# Fitting a nanobody to an acidic surface of DsrE

This site on the bacterial sulfur reduction protein DsrE posed a mixed chemical problem. Its helices and loops set acidic side chains among leucines, methionines and an isoleucine, so a binder had to cover hydrophobic surface without depriving nearby carboxylates of polar partners.

Target sequence, possibly a single domain: MELTMIICQNVPEVIWNAFRLANMMLEEMDDVSIFLNGPSVKYQDLDSEQFPLNELAKIFTLSEGRLFA

Starting nanobody: QVQLQESGGGLVQAGGSLRLSCTTSGFSSNVLNYSWFRQAPGEEREFVGEIRVLKDSTRYADSVKGRFTISRDNAKNTFYLQMNSLKTEDTAVYYCARAKTVRPSDSVEDYDPWGQGTQVTVSS

Backbone model:
Amino acid sequence: MELTMIICQNVPEVIWNAFRLANMMLEEMDDVSIFLNGPSVKYQDLDSEQFPLNELAKIFTLSEGRLFA
Amino acid sequence: QVQLQESGGGLVQAGGSLRLSCTTSGFSSNVLNYSWFRQAPGEEREFVGEIRVLKDSTRYADSVKGRFTISRDNAKNTFYLQMNSLKTEDTAVYYCARAKTVRPSDSVEDYDPWGQGTQVTVSS
């Protein structure tokens, strides 16, 4: 299966859940692309212990996820 | 800088049971999977089983299926290998390891970091 997600919001929990779902689909050997649109391109500034966006994004790309801005 | 530490190894008679623990330290997302491997003297590390963190599911090598069970306690940052009906061929150093990616793998190259290992010896 192929999934493309477009993330438009600058909300840490929303981005966090999107990356978690994306990584779950990669575990099932699906193909996943994520497009960061608008304010979400700066998601690295929202990184926190509660919402580890940088680690999730790193794992996503290492797991053959495709991340676009 | 996730660090892994195995414990619970020892000497046990065939047919007996033993529970190994793998305690994780450092900050870690609950995304990557954890596996147990084992290595008998003169052999390569062999996949034993995996706990899939996001899916909350497990899978096992055929040689241990039905006898070994992996579980976790998130409050203690620990996952366990319960070994029942032990056989002398289960004698090995047991390692826990974290996958580098979310893609499933039985290959040692796809895991980092590793624990230091704990010896399990099954006597007849």

Every structure and effect described here was computed, and none was measured. Numbering is sequential along each chain, not by an antibody scheme.

Initially, the binder's CDR1 loop lay against target Glu55, Leu56 and Ile59, CDR2 met Asn23, Met24, Glu27 and Glu28, and CDR3 reached between Leu26 and Ser63. Each candidate was compared with the baseline, the best design so far, and only improvements were carried forward. Changes always refer to binder residues.

## Leu54→Asn and Val102→Asn

The Leu54→Asn, Val102→Asn candidate looked like a large step backward in predicted binding. Leu54 had rested on target Asn23 and Met24, and Val102 on Asn23, Leu26 and Glu27. With both made polar, the binder could not be placed reliably, perhaps for lack of hydrophobic contact.

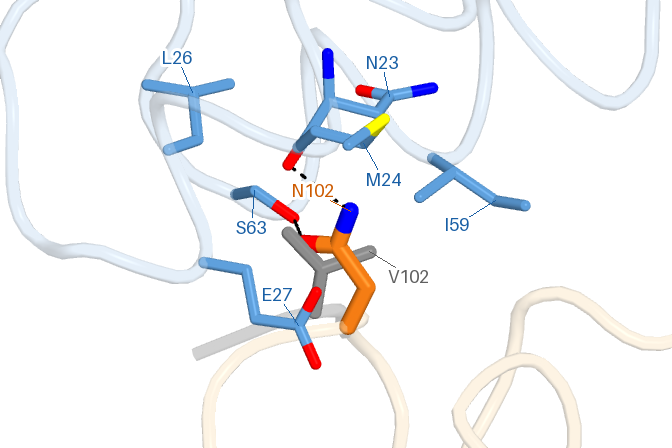
Val102→Asn near target Asn23, Leu26, Glu27 and Ser63, with the old side chain gray, the new one orange and target residues blue. Dashes in these pictures mark polar contacts in a single prediction; the text goes by what most predictions agree on, which may be fewer bonds.

## Val108→Ala and Glu109→Ser

For binding, Val108→Ala with Glu109→Ser was predicted to be inconsequential. Neither CDR3 position held a lasting contact with the target before or after.

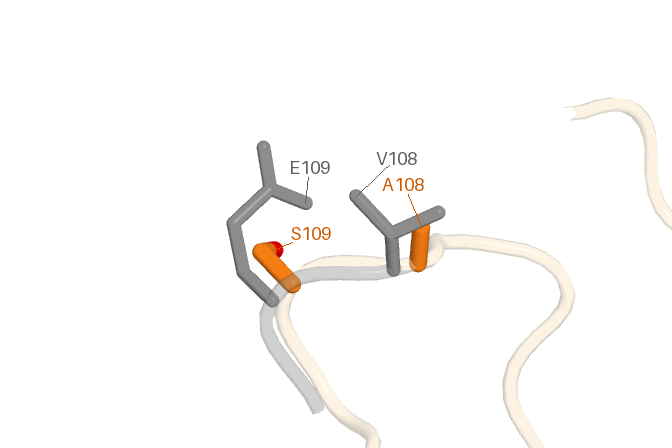
Val108→Ala and Glu109→Ser, with no target residue close enough to draw.

## Leu32→Gln and Arg98→Glu

The computed effect of Leu32→Gln with Arg98→Glu was unfavorable. Leu32 had covered target Ile59, while Arg98 in CDR3 had no regular target partner. No dependable complex emerged, and either lost packing or an indirect effect of the charge reversal could have been responsible.

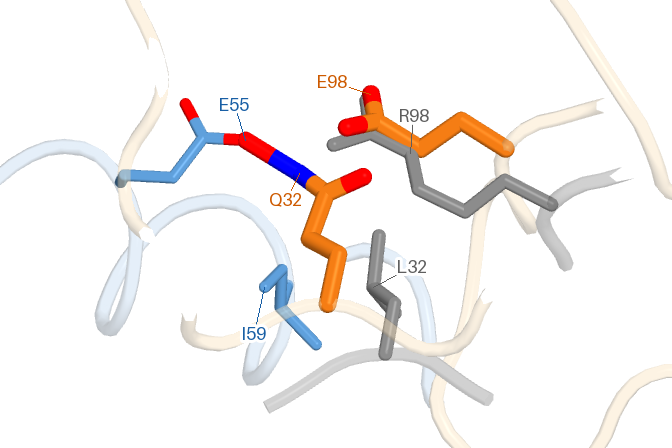
Leu32→Gln and Arg98→Glu, with target Glu55 and Ile59.

## Asn33→Arg and Arg52→Ser

Under Asn33→Arg and Arg52→Ser, the modelled interface became neither stronger nor weaker. Target Glu27 had received a hydrogen bond from Asn33 and a salt bridge from Arg52. Now Ser52 supplied the hydrogen bond and Arg33 lay against the glutamate, apparently an even trade.

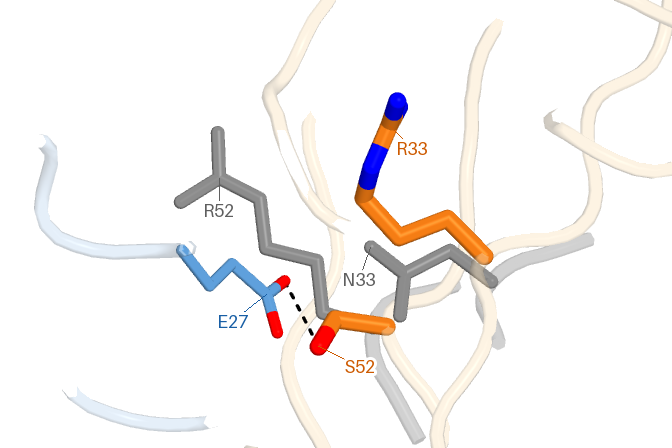
Arg52→Ser and Asn33→Arg around target Glu27.

## Lys55→His and Arg103→Gln

Lys55→His with Arg103→Gln looked like a step backward in the prediction, and the binder's placement became uncertain. Lys55 had formed a salt bridge with target Glu28. Arg103 had formed another with target Glu64 and hydrogen-bonded to the backbone of Leu26, Asp30 and Ser63. Removing positive charge probably suited this acidic surface poorly.

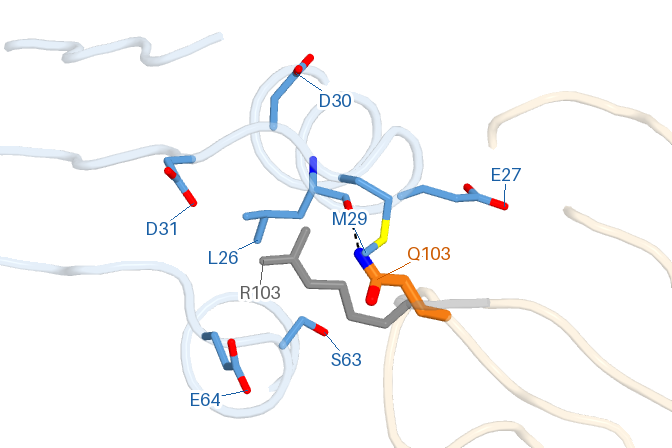
Arg103→Gln among target Leu26, Asp30, Ser63 and Glu64.

## Val102→Phe

Val102→Phe alone was very harmful to predicted binding. Valine had nestled against target Asn23, Leu26 and Glu27, with a backbone hydrogen bond to Ser63. Phenylalanine gave no trustworthy bound arrangement, suggesting that the ring was too large for this space.

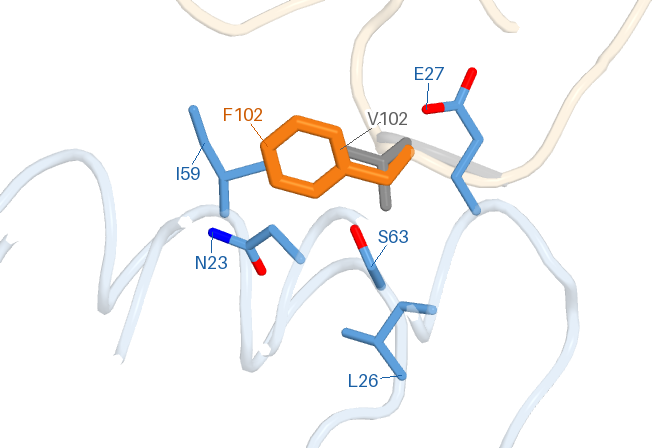
Val102→Phe beside target Asn23, Leu26, Glu27 and Ser63.

## Leu54→Tyr and Thr101→His

The calculation rated Leu54→Tyr with Thr101→His as favorable, and this candidate became the baseline. Tyr54 kept the contact with target Met24 but not Asn23, while His101 sat on Leu62 and Ser63 as threonine had. Binder Arg103 gained a salt bridge to target Asp31 and packing against Ser63, whereas Lys55 stopped leaning on target Glu28. The benefit may have been indirect, and neither change could be credited alone.

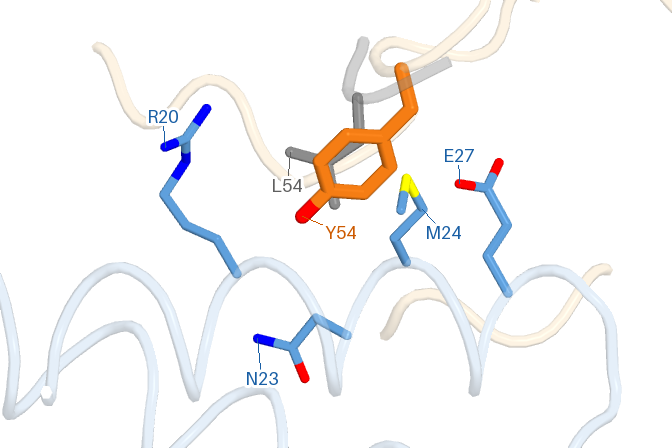
Leu54→Tyr near target Arg20, Asn23, Met24 and Glu27.

## Leu32→His and Arg103→Met

With Leu32→His and Arg103→Met, the predicted interface became much weaker, and its geometry was unresolved. Methionine could not reproduce arginine's salt bridges to target Asp31 and Glu64, and histidine offered a more polar partner for Ile59. Either might have contributed.

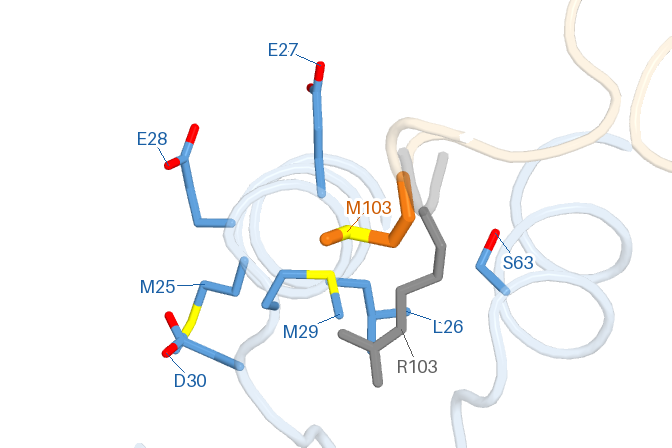
Arg103→Met, laid onto the earlier design's pose, near target Leu26, Met29, Asp30 and Ser63.

## Tyr54→Leu and Val102→Tyr

Tyr54→Leu with Val102→Tyr looked like a major setback in the model, which found no convincing complex. Tyr54 had covered target Met24, but the earlier phenylalanine result made crowding at position 102, beside target Leu26, a likely contributor.

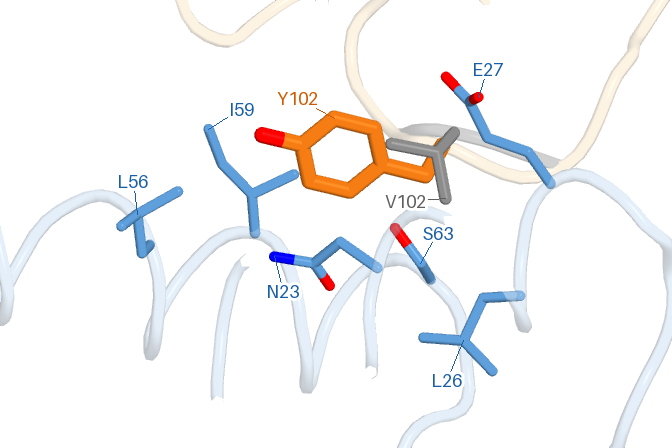
Val102→Tyr near target Asn23, Leu26, Glu27 and Ile59.

## Ser29→Val and Val102→Phe

Ser29→Val with Val102→Phe was predicted to harm binding severely. Ser29 in CDR1 had only grazed target Glu55 and Ile59 in this baseline. The binder again lacked a reliable placement, as it had with Phe102 alone.

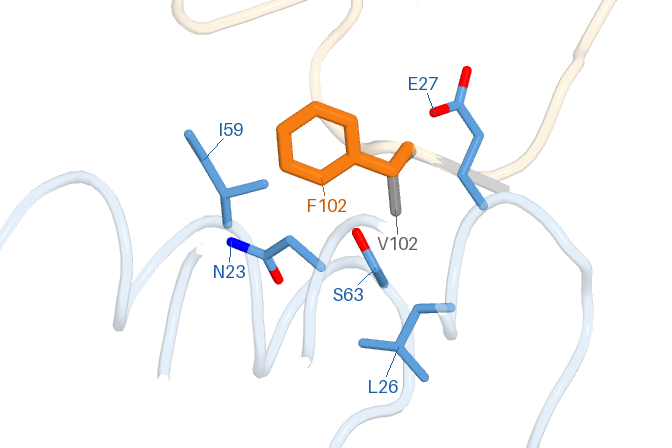
Val102→Phe among target Asn23, Leu26, Ile59 and Ser63.

## Arg103→Leu

The computed effect of Arg103→Leu was strongly unfavorable. Leucine still touched target Ser63 and Glu64, but the salt bridges and hydrogen bonds to the target backbone vanished. New packing between binder Tyr54 and target Glu28 did not compensate. This single change suggested that arginine's charge and hydrogen-bond donors mattered more than simple coverage.

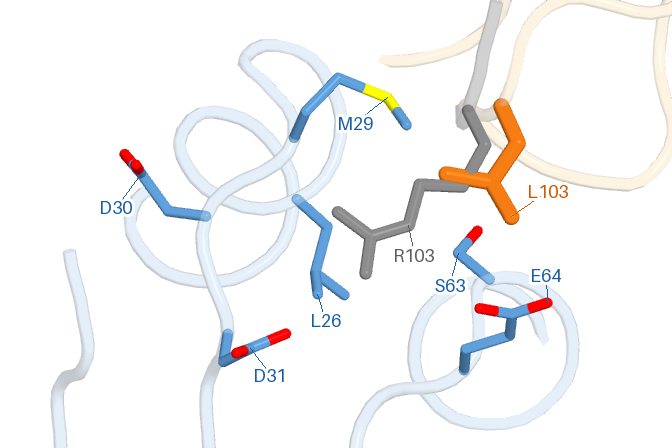
Arg103→Leu with target Leu26, Asp30, Asp31, Ser63 and Glu64.

## Val102→Ile and Arg103→Tyr

Under Val102→Ile and Arg103→Tyr, the interface was expected to become far weaker. Both original residues had engaged target Leu26 and Ser63, and their replacements yielded no credible contacts. Losing arginine could have sufficed, so tolerance for isoleucine remained unknown.

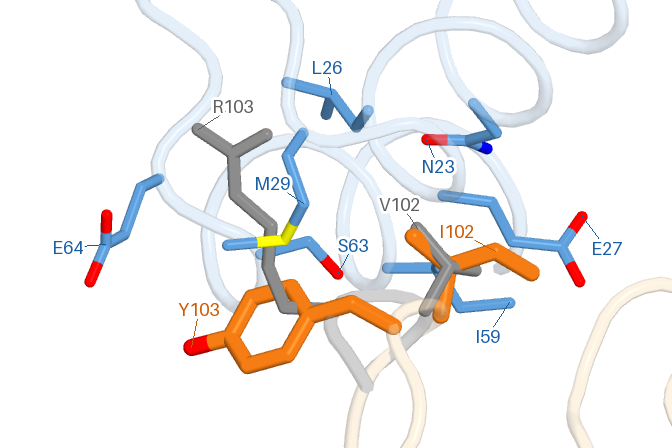
Arg103→Tyr and Val102→Ile near target Asn23, Leu26, Ser63 and Glu64.

## Phe27→Gln and Tyr54→Ala

Phe27→Gln with Tyr54→Ala looked like a wash in predicted binding. Binder position 27, in CDR1, lost a faint contact with target Glu55, and Ala54 no longer reached Met24, while binder Lys55 regained its packing against target Glu28. The tyrosine ring seemed dispensable in this setting.

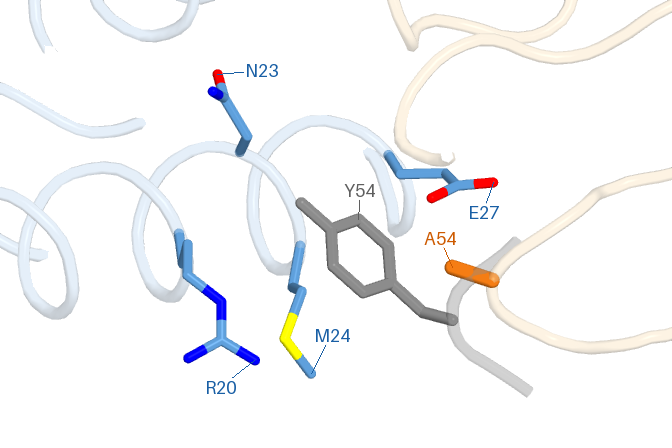
Tyr54→Ala facing target Arg20, Asn23, Met24 and Glu27.

## Leu32→Tyr and Lys100→Arg

For modelled binding, Leu32→Tyr with Lys100→Arg was beneficial, and both entered the baseline. Tyr32 still covered target Ile59 and added packing and a hydrogen bond to Glu55, plausibly because a ring with a hydroxyl suited both neighbors. Arg100 in CDR3, like lysine, only brushed the target. Binder Ser28 gained contact with target Pro52 and hydrogen bonds to Glu55, while binder Arg52 lost salt bridges to target Glu27 and Glu28.

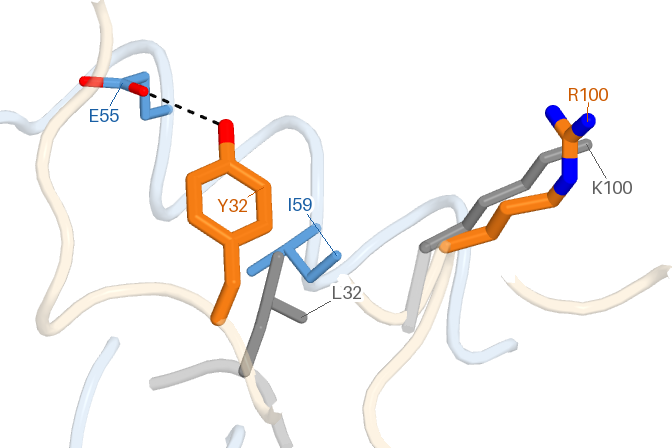
Leu32→Tyr and Lys100→Arg, with target Glu55 and Ile59.

## Arg100→Lys

The predicted effect of the reversal Arg100→Lys was essentially null, so Arg100 stayed. Both side chains merely skimmed target Ile59 and Leu62. This pointed to Tyr32 as the source of the preceding gain.

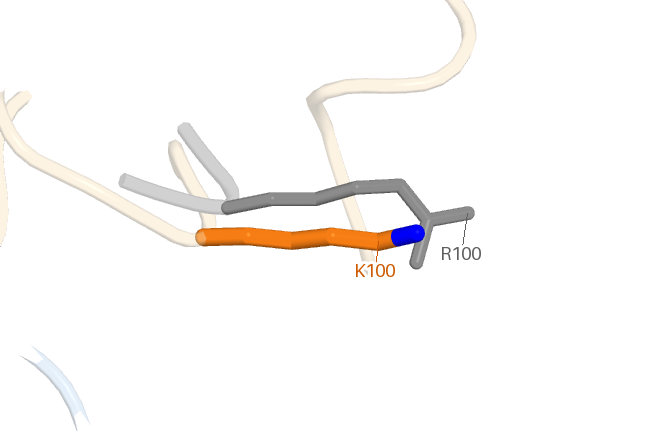
Arg100→Lys, with no target residue within drawing distance.

## Asn33→Arg and Tyr54→Leu

With Asn33→Arg and Tyr54→Leu, the computed interface became much weaker. Position 33 lost its hydrogen bond to target Glu27. In this baseline, Tyr54 had spread across target Arg20, Asn23, Met24, Glu27 and Leu56, hydrogen-bonding to Asn23, whereas leucine reached only Met24. Binder Ser28 and Val31 also lost contacts, and gains elsewhere, including an Arg52 salt bridge to target Glu28, apparently fell short.

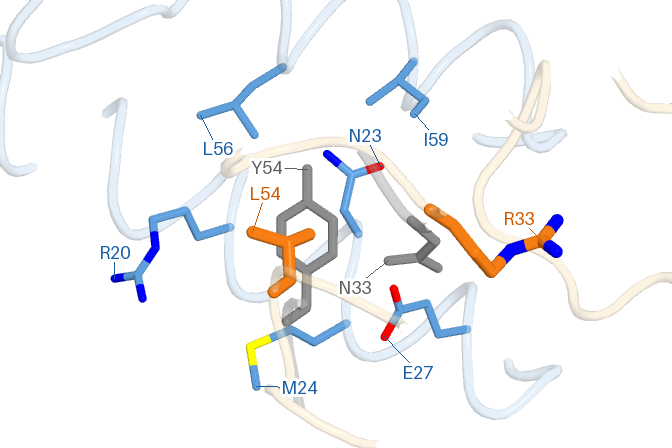
Tyr54→Leu and Asn33→Arg near target Arg20, Asn23, Met24 and Glu27.

## Ser28→Thr and Tyr54→Leu

Ser28→Thr with Tyr54→Leu looked like a step backward in the calculation. Threonine preserved serine's contacts with target Pro52 and Glu55, while leucine again touched only Met24. The smaller footprint at position 54 was the likelier cause, although alanine had been tolerated in an earlier baseline, where tyrosine covered less.

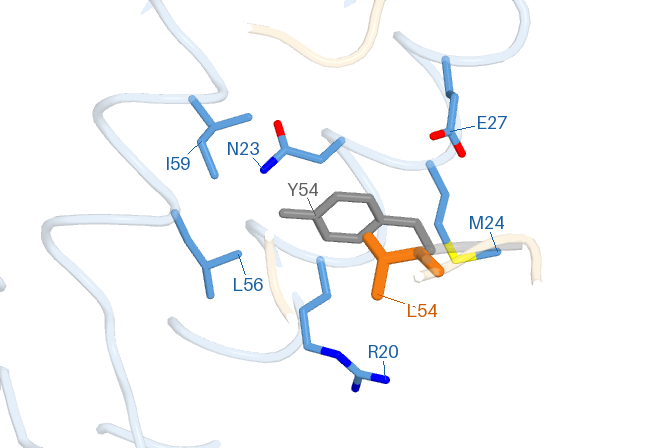
Tyr54→Leu beside target Arg20, Asn23, Met24 and Leu56.

## Tyr32→Phe and Arg103→Met

Tyr32→Phe with Arg103→Met was harmful to predicted binding. Phe32 retained the packing but lost the hydrogen bond to target Glu55. Met103 lay against target Met29 and Ser63 without arginine's polar network. Both changes removed polar interactions, and their costs could not be separated.

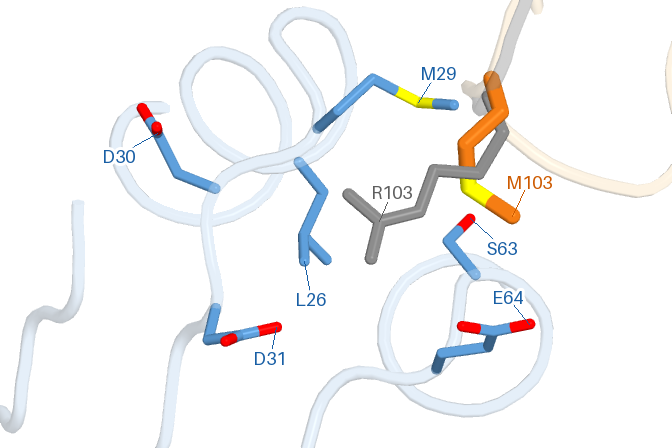
Arg103→Met among target Met29, Asp31, Ser63 and Glu64.

## Arg52→Ser

The model rated Arg52→Ser as favorable, and it joined the baseline. Arginine had been resting on target Glu27 without a salt bridge, and serine formed a hydrogen bond there, perhaps a better fit at short range. Binder Lys55 also settled against Glu27. The gain came despite binder Glu50 approaching that same carboxylate and Tyr54 losing its hydrogen bond to target Asn23. Serine's earlier neutral result had involved Arg33 and a different baseline.

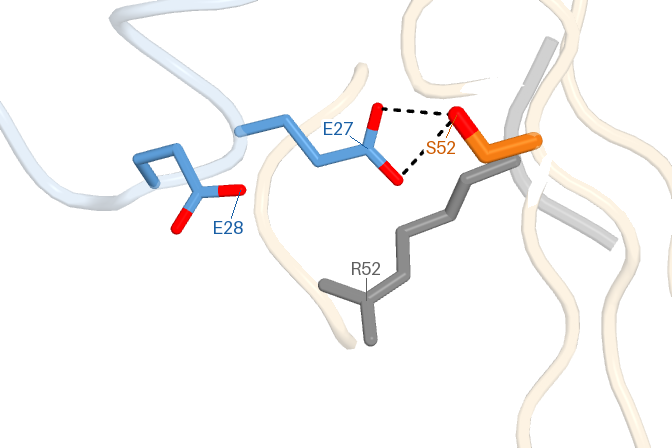
Arg52→Ser beside target Glu27 and Glu28.

## The resulting design and the target's preferences

The best design combined Leu32→Tyr, Arg52→Ser, Leu54→Tyr, Lys100→Arg and Thr101→His. It was predicted to bind far better than the starting nanobody, with a confidently modelled interface.

Final sequence: QVQLQESGGGLVQAGGSLRLSCTTSGFSSNVYNYSWFRQAPGEEREFVGEISVYKDSTRYADSVKGRFTISRDNAKNTFYLQMNSLKTEDTAVYYCARARHVRPSDSVEDYDPWGQGTQVTVSS

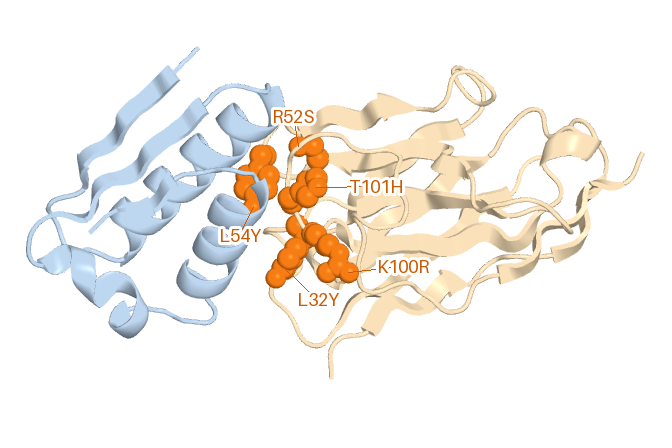
The whole final complex, with the target pale blue, the binder pale orange and side chains that differ from the start as orange spheres.

Above all, the predictions favored keeping the CDR3 anchor: a compact valine at 102 against target Leu26, and an arginine at 103 reaching target Asp31, Glu64 and the nearby backbone. Around it, they favored tyrosine at 32 to span target Ile59 and Glu55, and small hydrogen-bonding residues at 33 and 52 for target Glu27. Tyrosine was preferred to leucine at 54, though its value depended on context and was never isolated. Binder Ser28, Lys55 and His101 supplied further contacts of untested individual worth, while positions 100, 108 and 109 tolerated the changes tried. The predictions argued most strongly against placing an aromatic ring at 102 or an uncharged side chain at 103.